Scientist: Which surface does the binder cover on this SnoaL-like domain-containing protein from Microbulbifer thermotolerans?

The target sequence: MRITNEGHKAHLRIESLLHQWAEAVRHNETAAIWRNHHPSARIFDALPPFQYPDVQSYRDNWDSWQPPFIEPPLFEFIDLQIHAGDTVACAHCVLHSKGILKGGRELDDRVRAIFGFIHCEGRWLINHQHISLPVRVESVNEGTSDSRTGAL

The starting minibinder: GEAERRARNHAIVEAKKQEFEPLKAVLQGLVAAFKASSSEAERAELRRQVRAQVKKIKELFRDMMQYIAYDEELIDQHARLNEQVNALKRQVEN

The two are predicted to dock like this:
């Protein structure tokens, strides 16, 4: 595999974009959080609703979802990997949030994240964002089996 | 134990829902005034007031986040409350 000068530049710009985004999130700087999102970005998050068809719909819920941290929290990428092509890219990581909430409790959460990117008119923009936690599956007895025993 | 903690969280969220009701009524009044106005200057001011009221309500909903993690009933309630507010806000944006 060859890494071209253009591929290296794309990787660095996406890495910078993601770190700028994380900084904006830590300080809840709403204009900066969405600066590099494509307006039609499709977003899946771990909580309802099932999906967000665009950035505006996600912004509508953003402030009601943010934990009430008393100061900027830790918010960082773990195992960030970026795969950049000419016009599309993706990145995946674990996001680690940690901080003290208004009531004195500590939040310390990890979620899985995937970002999709498109190159539009000289800019890389997030066009997909997927935040997830694994589904908890209730214990099942032998012979119970749920959908998995019926799946062949 | 966990049952007592869950019951306490439900009571706290219920109290916050009660705090929301008068805030919602103010928002509804602002939206109604916006829809009844033909003055662009008045509509612009009412839009500003709607945004400020929504921000106040969203802060209350943000405080709920401490108590709703992994509780499907509380998560669903929070989502329904958010949709009510988002729907009202859209009436002055469109």
């Amino acid at each position: 595999m060859r890494i071209t000068n253009e591929g290296h530049k794309a990787h660095l710009r996406i890495e910078s974009l993601l770190h700028q985004w994380a900084e904006a999130v830590r300080h809840n700087e709403t204009a900066a959080i969405w600066r590099n999102h494509h307006p039609s970005a499709r977003i899946f998050d771990a909580l309802p609703p099932f999906q967000y068809p665009d950035v505006q719909s996600y912004r509508d819920n953003w402030d009601s979802w943010q934990p009430p941290f008393i100061e900027p929290p830790l918010f960082e990428f773990i195992d960030l990997q970026i795969h950049a092509g000419d016009t599309v890219a993706c990145a995946h990581c674990v996001l680690h949030s940690k901080g003290i909430l208004k009531g004195g409790r500590e939040l310390d959460d990890r979620v899985r994240a995937i970002f999709g990117f498109i190159h539009c008119e000289g800019r890389w923009l997030i066009n997909h964002q997927h935040i997830s936690l694994p589904v908890r599956v209730e214990s099942v007895n032998e012979g119970t089996s749920d959908s998995r025993t019926g799946a062949l | 134990g966990e049952a007592e903690r869950r019951a306490r969280n439900h009571a706290i969220v219920e109290a916050k829902k009660q705090e929301f009701e008068p805030l919602k009524a103010v928002l509804q009044g602002l939206v109604a005034a916006f829809k009844a106005s033909s003055s662009e200057a008045e509509r612009a001011e009412l839009r500003r007031q709607v945004r400020a009221q929504v921000k106040k309500i969203k802060e209350l909903f943000r405080d709920m986040m401490q108590y709703i993690a992994y509780d499907e009933e509380l998560i669903d309630q929070h989502a329904r409350l958010n949709e009510q507010v988002n729907a009202l806000k859209r009436q002055v944006e469109n």

Colleague: Mainly a helical stretch of the target, Asp60 to Trp65, and the following loop through Pro68, with Pro48, Lys102 and Arg105 nearby. The binder rests its second and third helices there. All structures and outcomes here are computed predictions, untested by experiment.

Scientist: Each variant is compared with the running best, initially the starting design. What does changing binder asparagine 86 to glutamine do?

Colleague: It is predicted to bind much worse. Asn86, on the third helix, lies against target Asp60 and hydrogen-bonds to Asn61. The variant has no reliable placement, so I can only infer that the longer amide fits poorly.

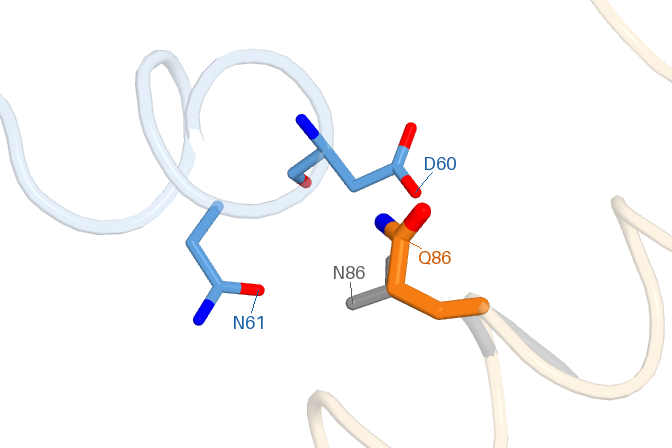
Asparagine 86 to glutamine, overlaid on the earlier pose near Asp60 and Asn61, with the old side chain gray, the new one orange and target residues blue. These views use one predicted model apiece and draw its polar contacts as dashes; a bond that most other predictions lack is treated as absent in the text.

Scientist: And aspartate 63 to tyrosine, on the binder's second helix?

Colleague: That comes out far behind in the prediction. Asp63 forms a salt bridge with target Lys102, which neutral tyrosine cannot replace, and the model finds no convincing pose.

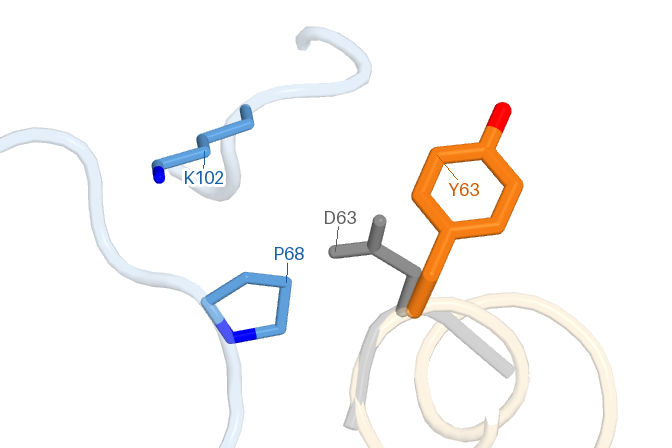
Aspartate 63 to tyrosine, with target Pro68 and Lys102.

Scientist: What about its neighbor, arginine 62 to tryptophan?

Colleague: The variant is much less likely to bind, by the model. Arg62 lies along target Ser64, Gln66 and Pro68 and hydrogen-bonds to the backbone of Gln66 and Pro67. The new pose is uncertain, but a rigid ring probably cannot copy arginine's flexible reach to those backbone oxygens.

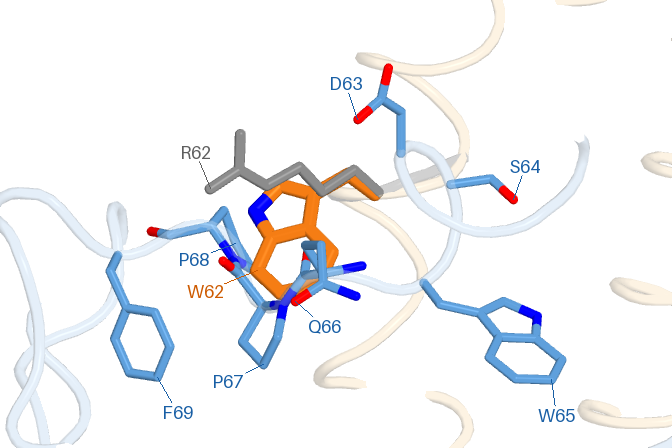
Arginine 62 to tryptophan, overlaid on the earlier pose beside target Asp63 through Phe69.

Scientist: How does asparagine 82 to glutamine fare?

Colleague: It is predicted to bind far worse. Asn82, on the binder's third helix, hydrogen-bonds to target Ser64. Glutamine keeps the amide yet yields no dependable pose, suggesting that the distance to the serine matters.

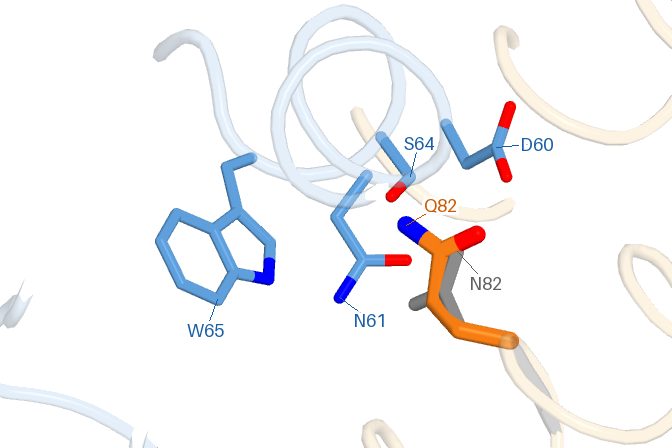
Asparagine 82 to glutamine, overlaid on the earlier pose near target Asp60, Asn61, Ser64 and Trp65.

Scientist: Suppose aspartate 63 to lysine comes together with asparagine 82 to alanine.

Colleague: The pair falls far behind in the prediction, with no settled pose. Lysine puts a positive charge where the binder paired with target Lys102, and alanine's side chain cannot hydrogen-bond to Ser64. Either could be responsible.

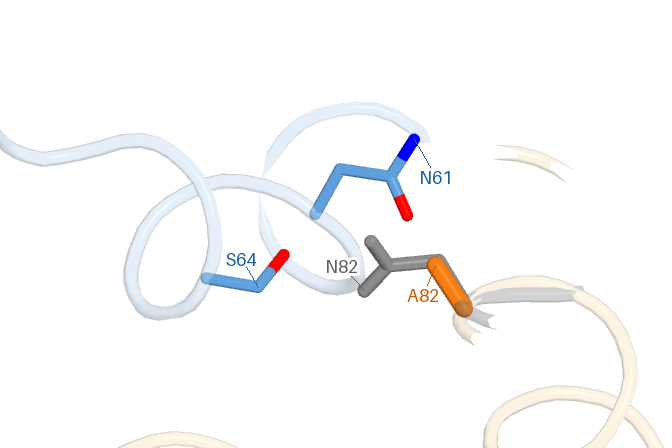
Asparagine 82 to alanine from the double variant, overlaid on the earlier pose near target Asn61 and Ser64.

Scientist: What happens with aspartate 63 to glutamate?

Colleague: It is predicted to bind worse, though the drop is smaller than with tyrosine. Glutamate keeps the charge that attracts target Lys102, but its pose is unreliable too. Side-chain length seems to count alongside charge.

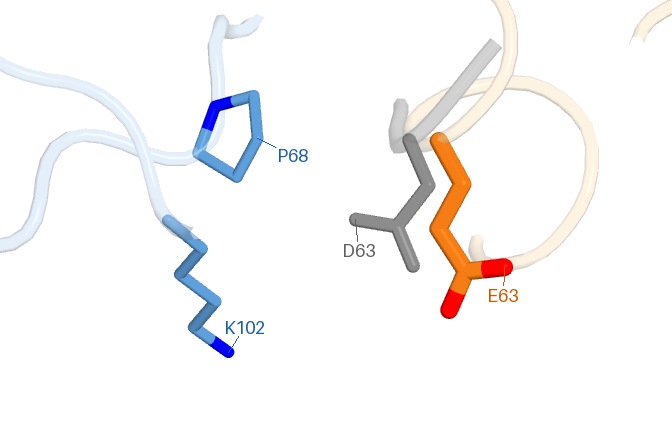
Aspartate 63 to glutamate, with target Pro68 and Lys102.

Scientist: And arginine 62 to glutamine with asparagine 82 to histidine?

Colleague: By the model, binding becomes much less likely, and the binder's placement is unresolved. Glutamine has less reach toward the target's loop backbone, while histidine puts a ring where a small amide met Ser64. Their effects cannot be separated here.

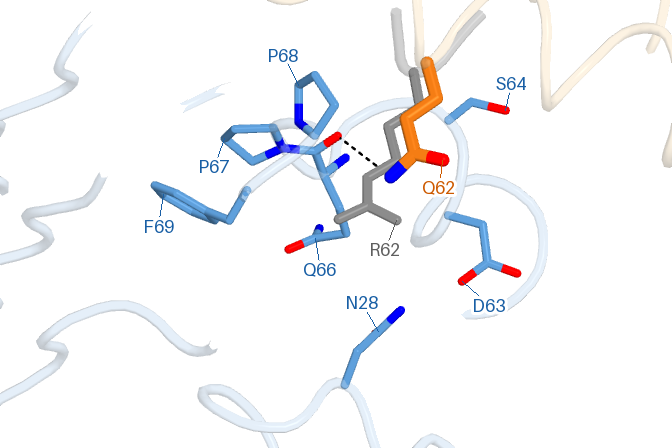
Arginine 62 to glutamine from the double variant, with target Asn28, Asp63, Ser64 and Gln66 through Phe69.

Scientist: What of arginine 90 to glutamate, near the end of the third helix?

Colleague: It comes out far behind in the prediction, without a trustworthy pose. Binder Arg90 has no stable contact with the target, so contacts do not explain this. Repulsion between the new glutamate and target Asp60 is one possibility.

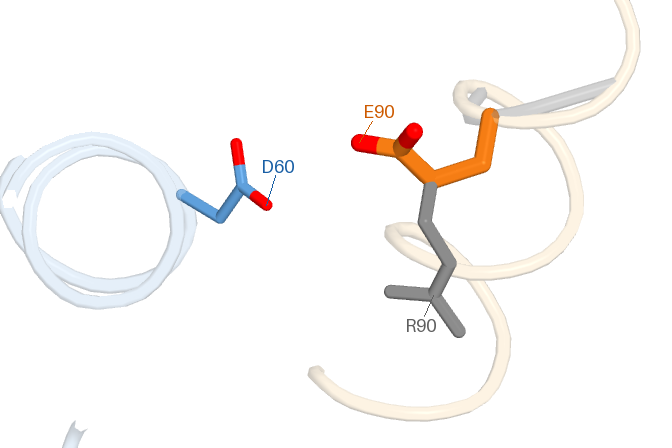
Arginine 90 to glutamate, overlaid on the earlier pose with target Asp60.

Scientist: How about histidine 78 to glutamine, earlier in that helix?

Colleague: Predicted binding is about the same, and the substitution is not kept. Binder His78 touches target Ser64 and hydrogen-bonds to its backbone. Glutamine preserves that bond and leans on Trp65 instead, while nearby contacts shuffle. Either polar side chain appears able to do the job.

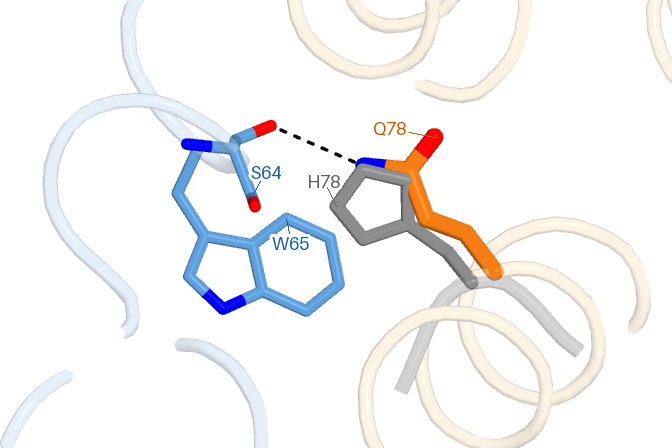
Histidine 78 to glutamine, with target Ser64 and Trp65.

Scientist: What does aspartate 63 to arginine give?

Colleague: A variant predicted to bind much worse, with no credible pose. The salt bridge to target Lys102 would give way to facing positive charges, which presumably repel.

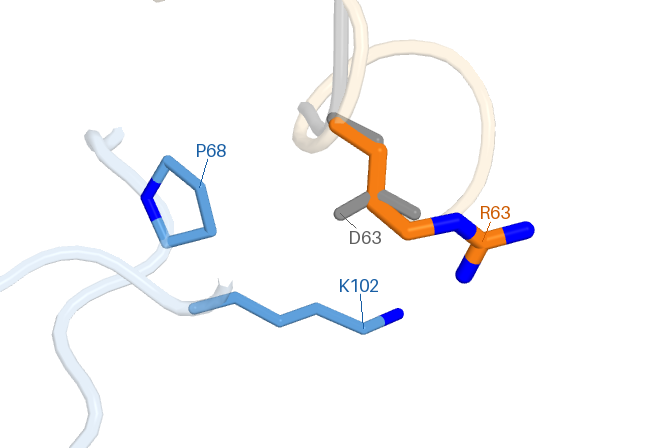
Aspartate 63 to arginine, overlaid on the earlier pose near target Pro68 and Lys102.

Scientist: And aspartate 76 to glutamine, on the third helix?

Colleague: This comes out ahead in the prediction and becomes the running best. Both side chains only graze target Pro48, so the local contact explains little. Elsewhere, binder Tyr70 now rests against target Arg136. Removing a charge at the edge of the interface may help, but that is conjecture.

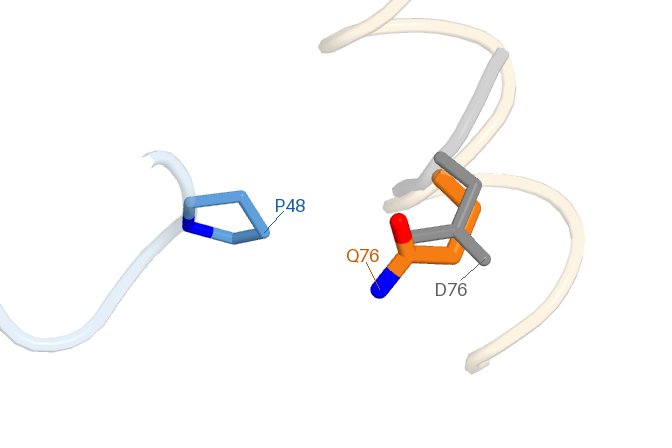
Aspartate 76 to glutamine, with target Pro48.

Scientist: With Gln76 in place, what does histidine 78 to alanine do?

Colleague: The model makes it far less likely to bind. In the running best, His78 bonds to the backbone of target Ser64 and nestles against Ser64 and Trp65. Alanine is too short for that, and no firm pose emerges. Since glutamine was tolerated, the position seems to need reach and a hydrogen-bond donor.

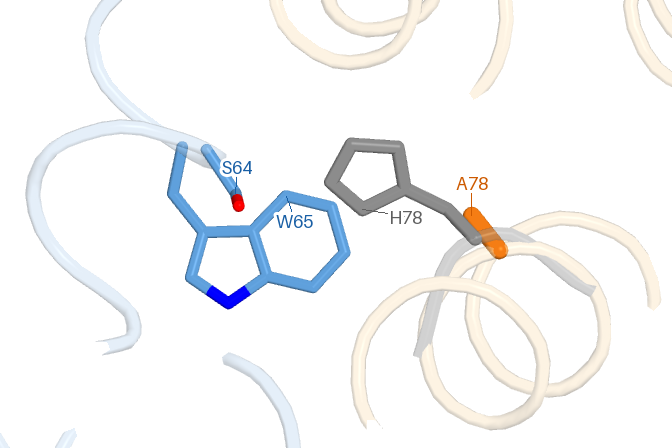
Histidine 78 to alanine, with target Ser64 and Trp65.

Scientist: What about tyrosine 70 to glycine, in the loop between the second and third helices?

Colleague: It finishes roughly level in the prediction, so tyrosine stays. Binder Tyr70 hydrogen-bonds to target Asp109 and touches Arg136, whereas glycine makes no lasting contact. Those interactions apparently add little, which also weakens the Arg136 contact as an explanation for the gain with Gln76.

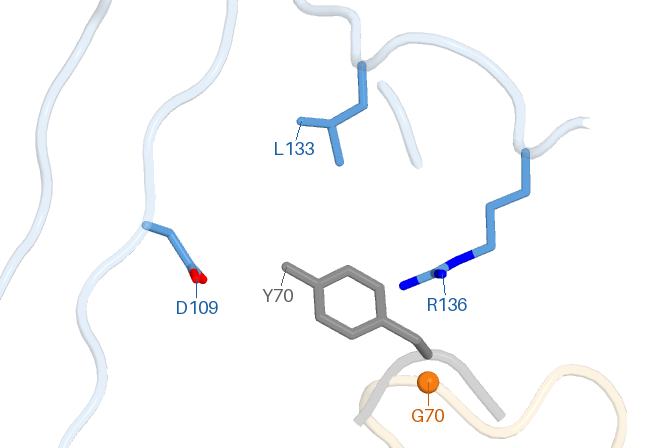
Tyrosine 70 to glycine, with target Asp109, Leu133 and Arg136.

Scientist: And phenylalanine 61 to leucine combined with aspartate 63 to glutamate?

Colleague: Together they are predicted to bind far worse, and the pose is undetermined. Binder Phe61, on the second helix, presses on target Ser64, and Asp63 pairs with Lys102. Glutamate alone was unfavorable in the starting design, so leucine's share is unclear.

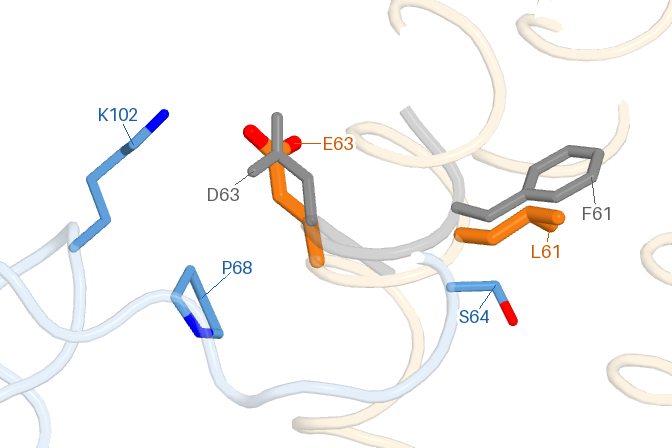
Phenylalanine 61 to leucine and aspartate 63 to glutamate, with target Ser64, Pro68 and Lys102.

Scientist: How does asparagine 86 to glutamine do now that the binder carries Gln76?

Colleague: It comes out behind in the prediction, though by less than before. This time there is a pose: glutamine trades the hydrogen bond with target Asn61 for one to the backbone of Asp60. Binder Ala79 gains contact with Trp65, while Arg62 leaves Ser64. The shorter amide seems better spaced in both backgrounds.

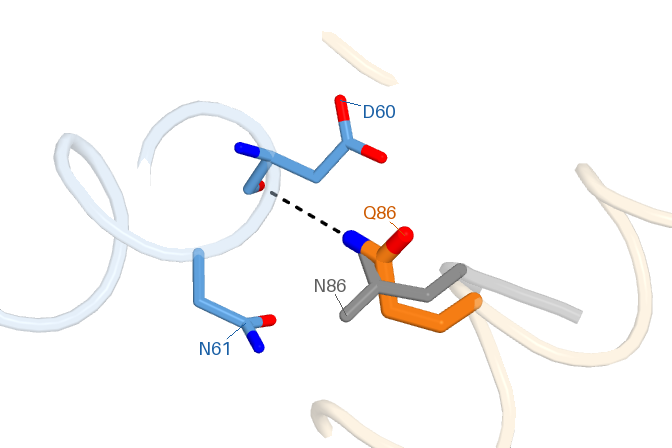
Asparagine 86 to glutamine, with target Asp60 and Asn61.

Scientist: What happens with alanine 69 to methionine, at the end of the second helix?

Colleague: It is more likely to bind, by the model, and is carried forward. Alanine made no persistent contact, but methionine reaches target Pro67, Leu101 and Leu107. Covering that nonpolar patch with a flexible, hydrophobic side chain plausibly explains the gain. Meanwhile binder Tyr70 loses Arg136, and binder Arg5 comes close to the like-charged target Arg105.

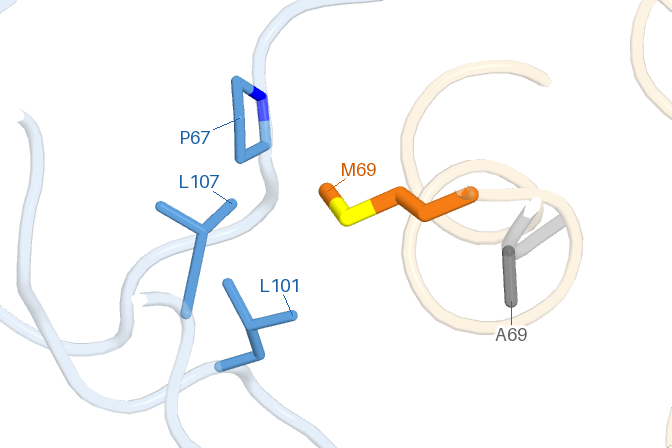
Alanine 69 to methionine, with target Pro67, Leu101 and Leu107.

Scientist: And phenylalanine 61 to tryptophan on that design?

Colleague: Predicted binding is worse. Phe61 touched target Ser64, but tryptophan holds no steady contact. Binder Lys58 and Arg62 also stop packing on Ser64, and Arg62 loses its bond to the Gln66 backbone. Binder Ile75 and Ala79 gain Trp65, and Asn82 bonds to Asn61. The larger ring may shift how the helices sit.

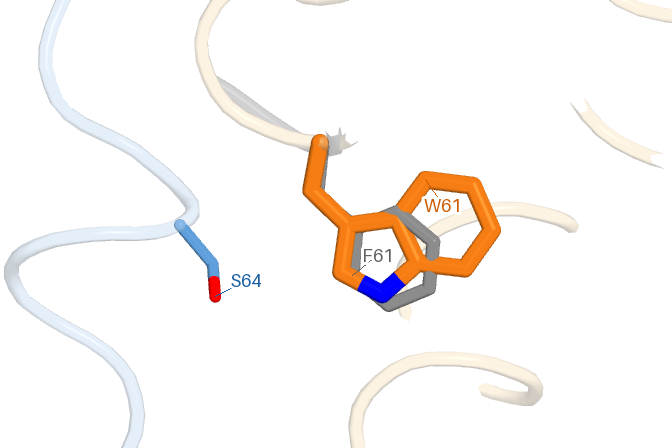
Phenylalanine 61 to tryptophan, with target Ser64.

Scientist: What about asparagine 9 to aspartate with histidine 10 to arginine, on the first helix?

Colleague: The pair is predicted to bind better and becomes the running best. Neither original residue had a stable target contact. Now Asp9 forms a salt bridge with target Arg105, and binder Arg5 packs against that arginine, while Arg10 makes no regular contact. The bridge is an appealing explanation, but neither substitution is tested alone. Binder Lys58, Arg62, Ile75 and Ala79 shift their contacts as in the Trp61 variant, so those shifts alone cannot account for either outcome.

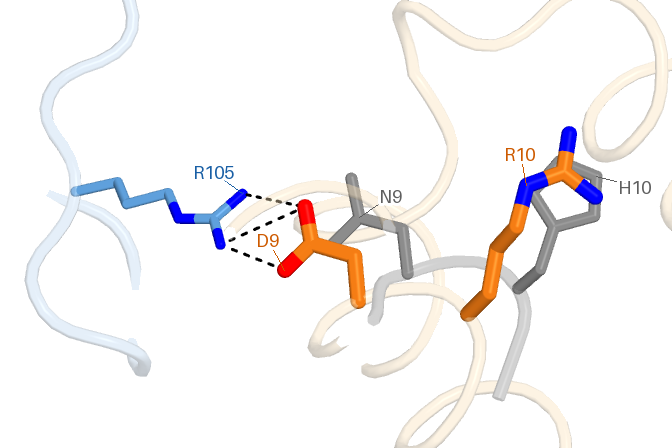
Asparagine 9 to aspartate and histidine 10 to arginine, with target Arg105.

Scientist: Which design is best overall?

Colleague: That last one, carrying Asp9, Arg10, Met69 and Gln76. It comes out far ahead of the start in the prediction, with a confidently modelled interface.

Its sequence: GEAERRARDRAIVEAKKQEFEPLKAVLQGLVAAFKASSSEAERAELRRQVRAQVKKIKELFRDMMQYIMYDEELIQQHARLNEQVNALKRQVEN

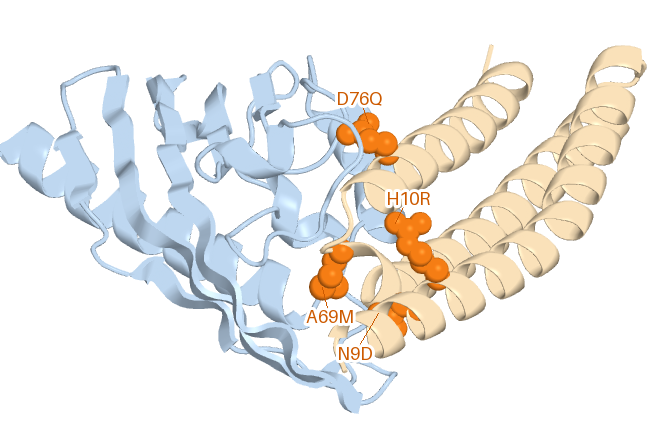
The final complex, with the target pale blue, the binder pale orange and the side chains that differ from the start as orange spheres.

Scientist: So what does this target want from a binder?

Colleague: The predictions favor closely fitted polar side chains along the target's helix and loop: binder Arg62 reaching the loop backbone, histidine or glutamine at 78 bonding to the Ser64 backbone, and short asparagines at 82 and 86 meeting Ser64 and Asn61. They favor Phe61 against Ser64, aspartate at 63 opposite Lys102, and methionine at 69 over Pro67, Leu101 and Leu107. At the edges, they prefer glutamine to aspartate at 76, and Asp9 facing Arg105, at least alongside Arg10. Tyr70 appears dispensable.

They argue against tryptophan at 61 or 62, alanine at 78, glutamate at 90, and a positive or aromatic side chain at 63. Even lengthening the side chain by one carbon at 63, 82 or 86 is predicted to weaken binding.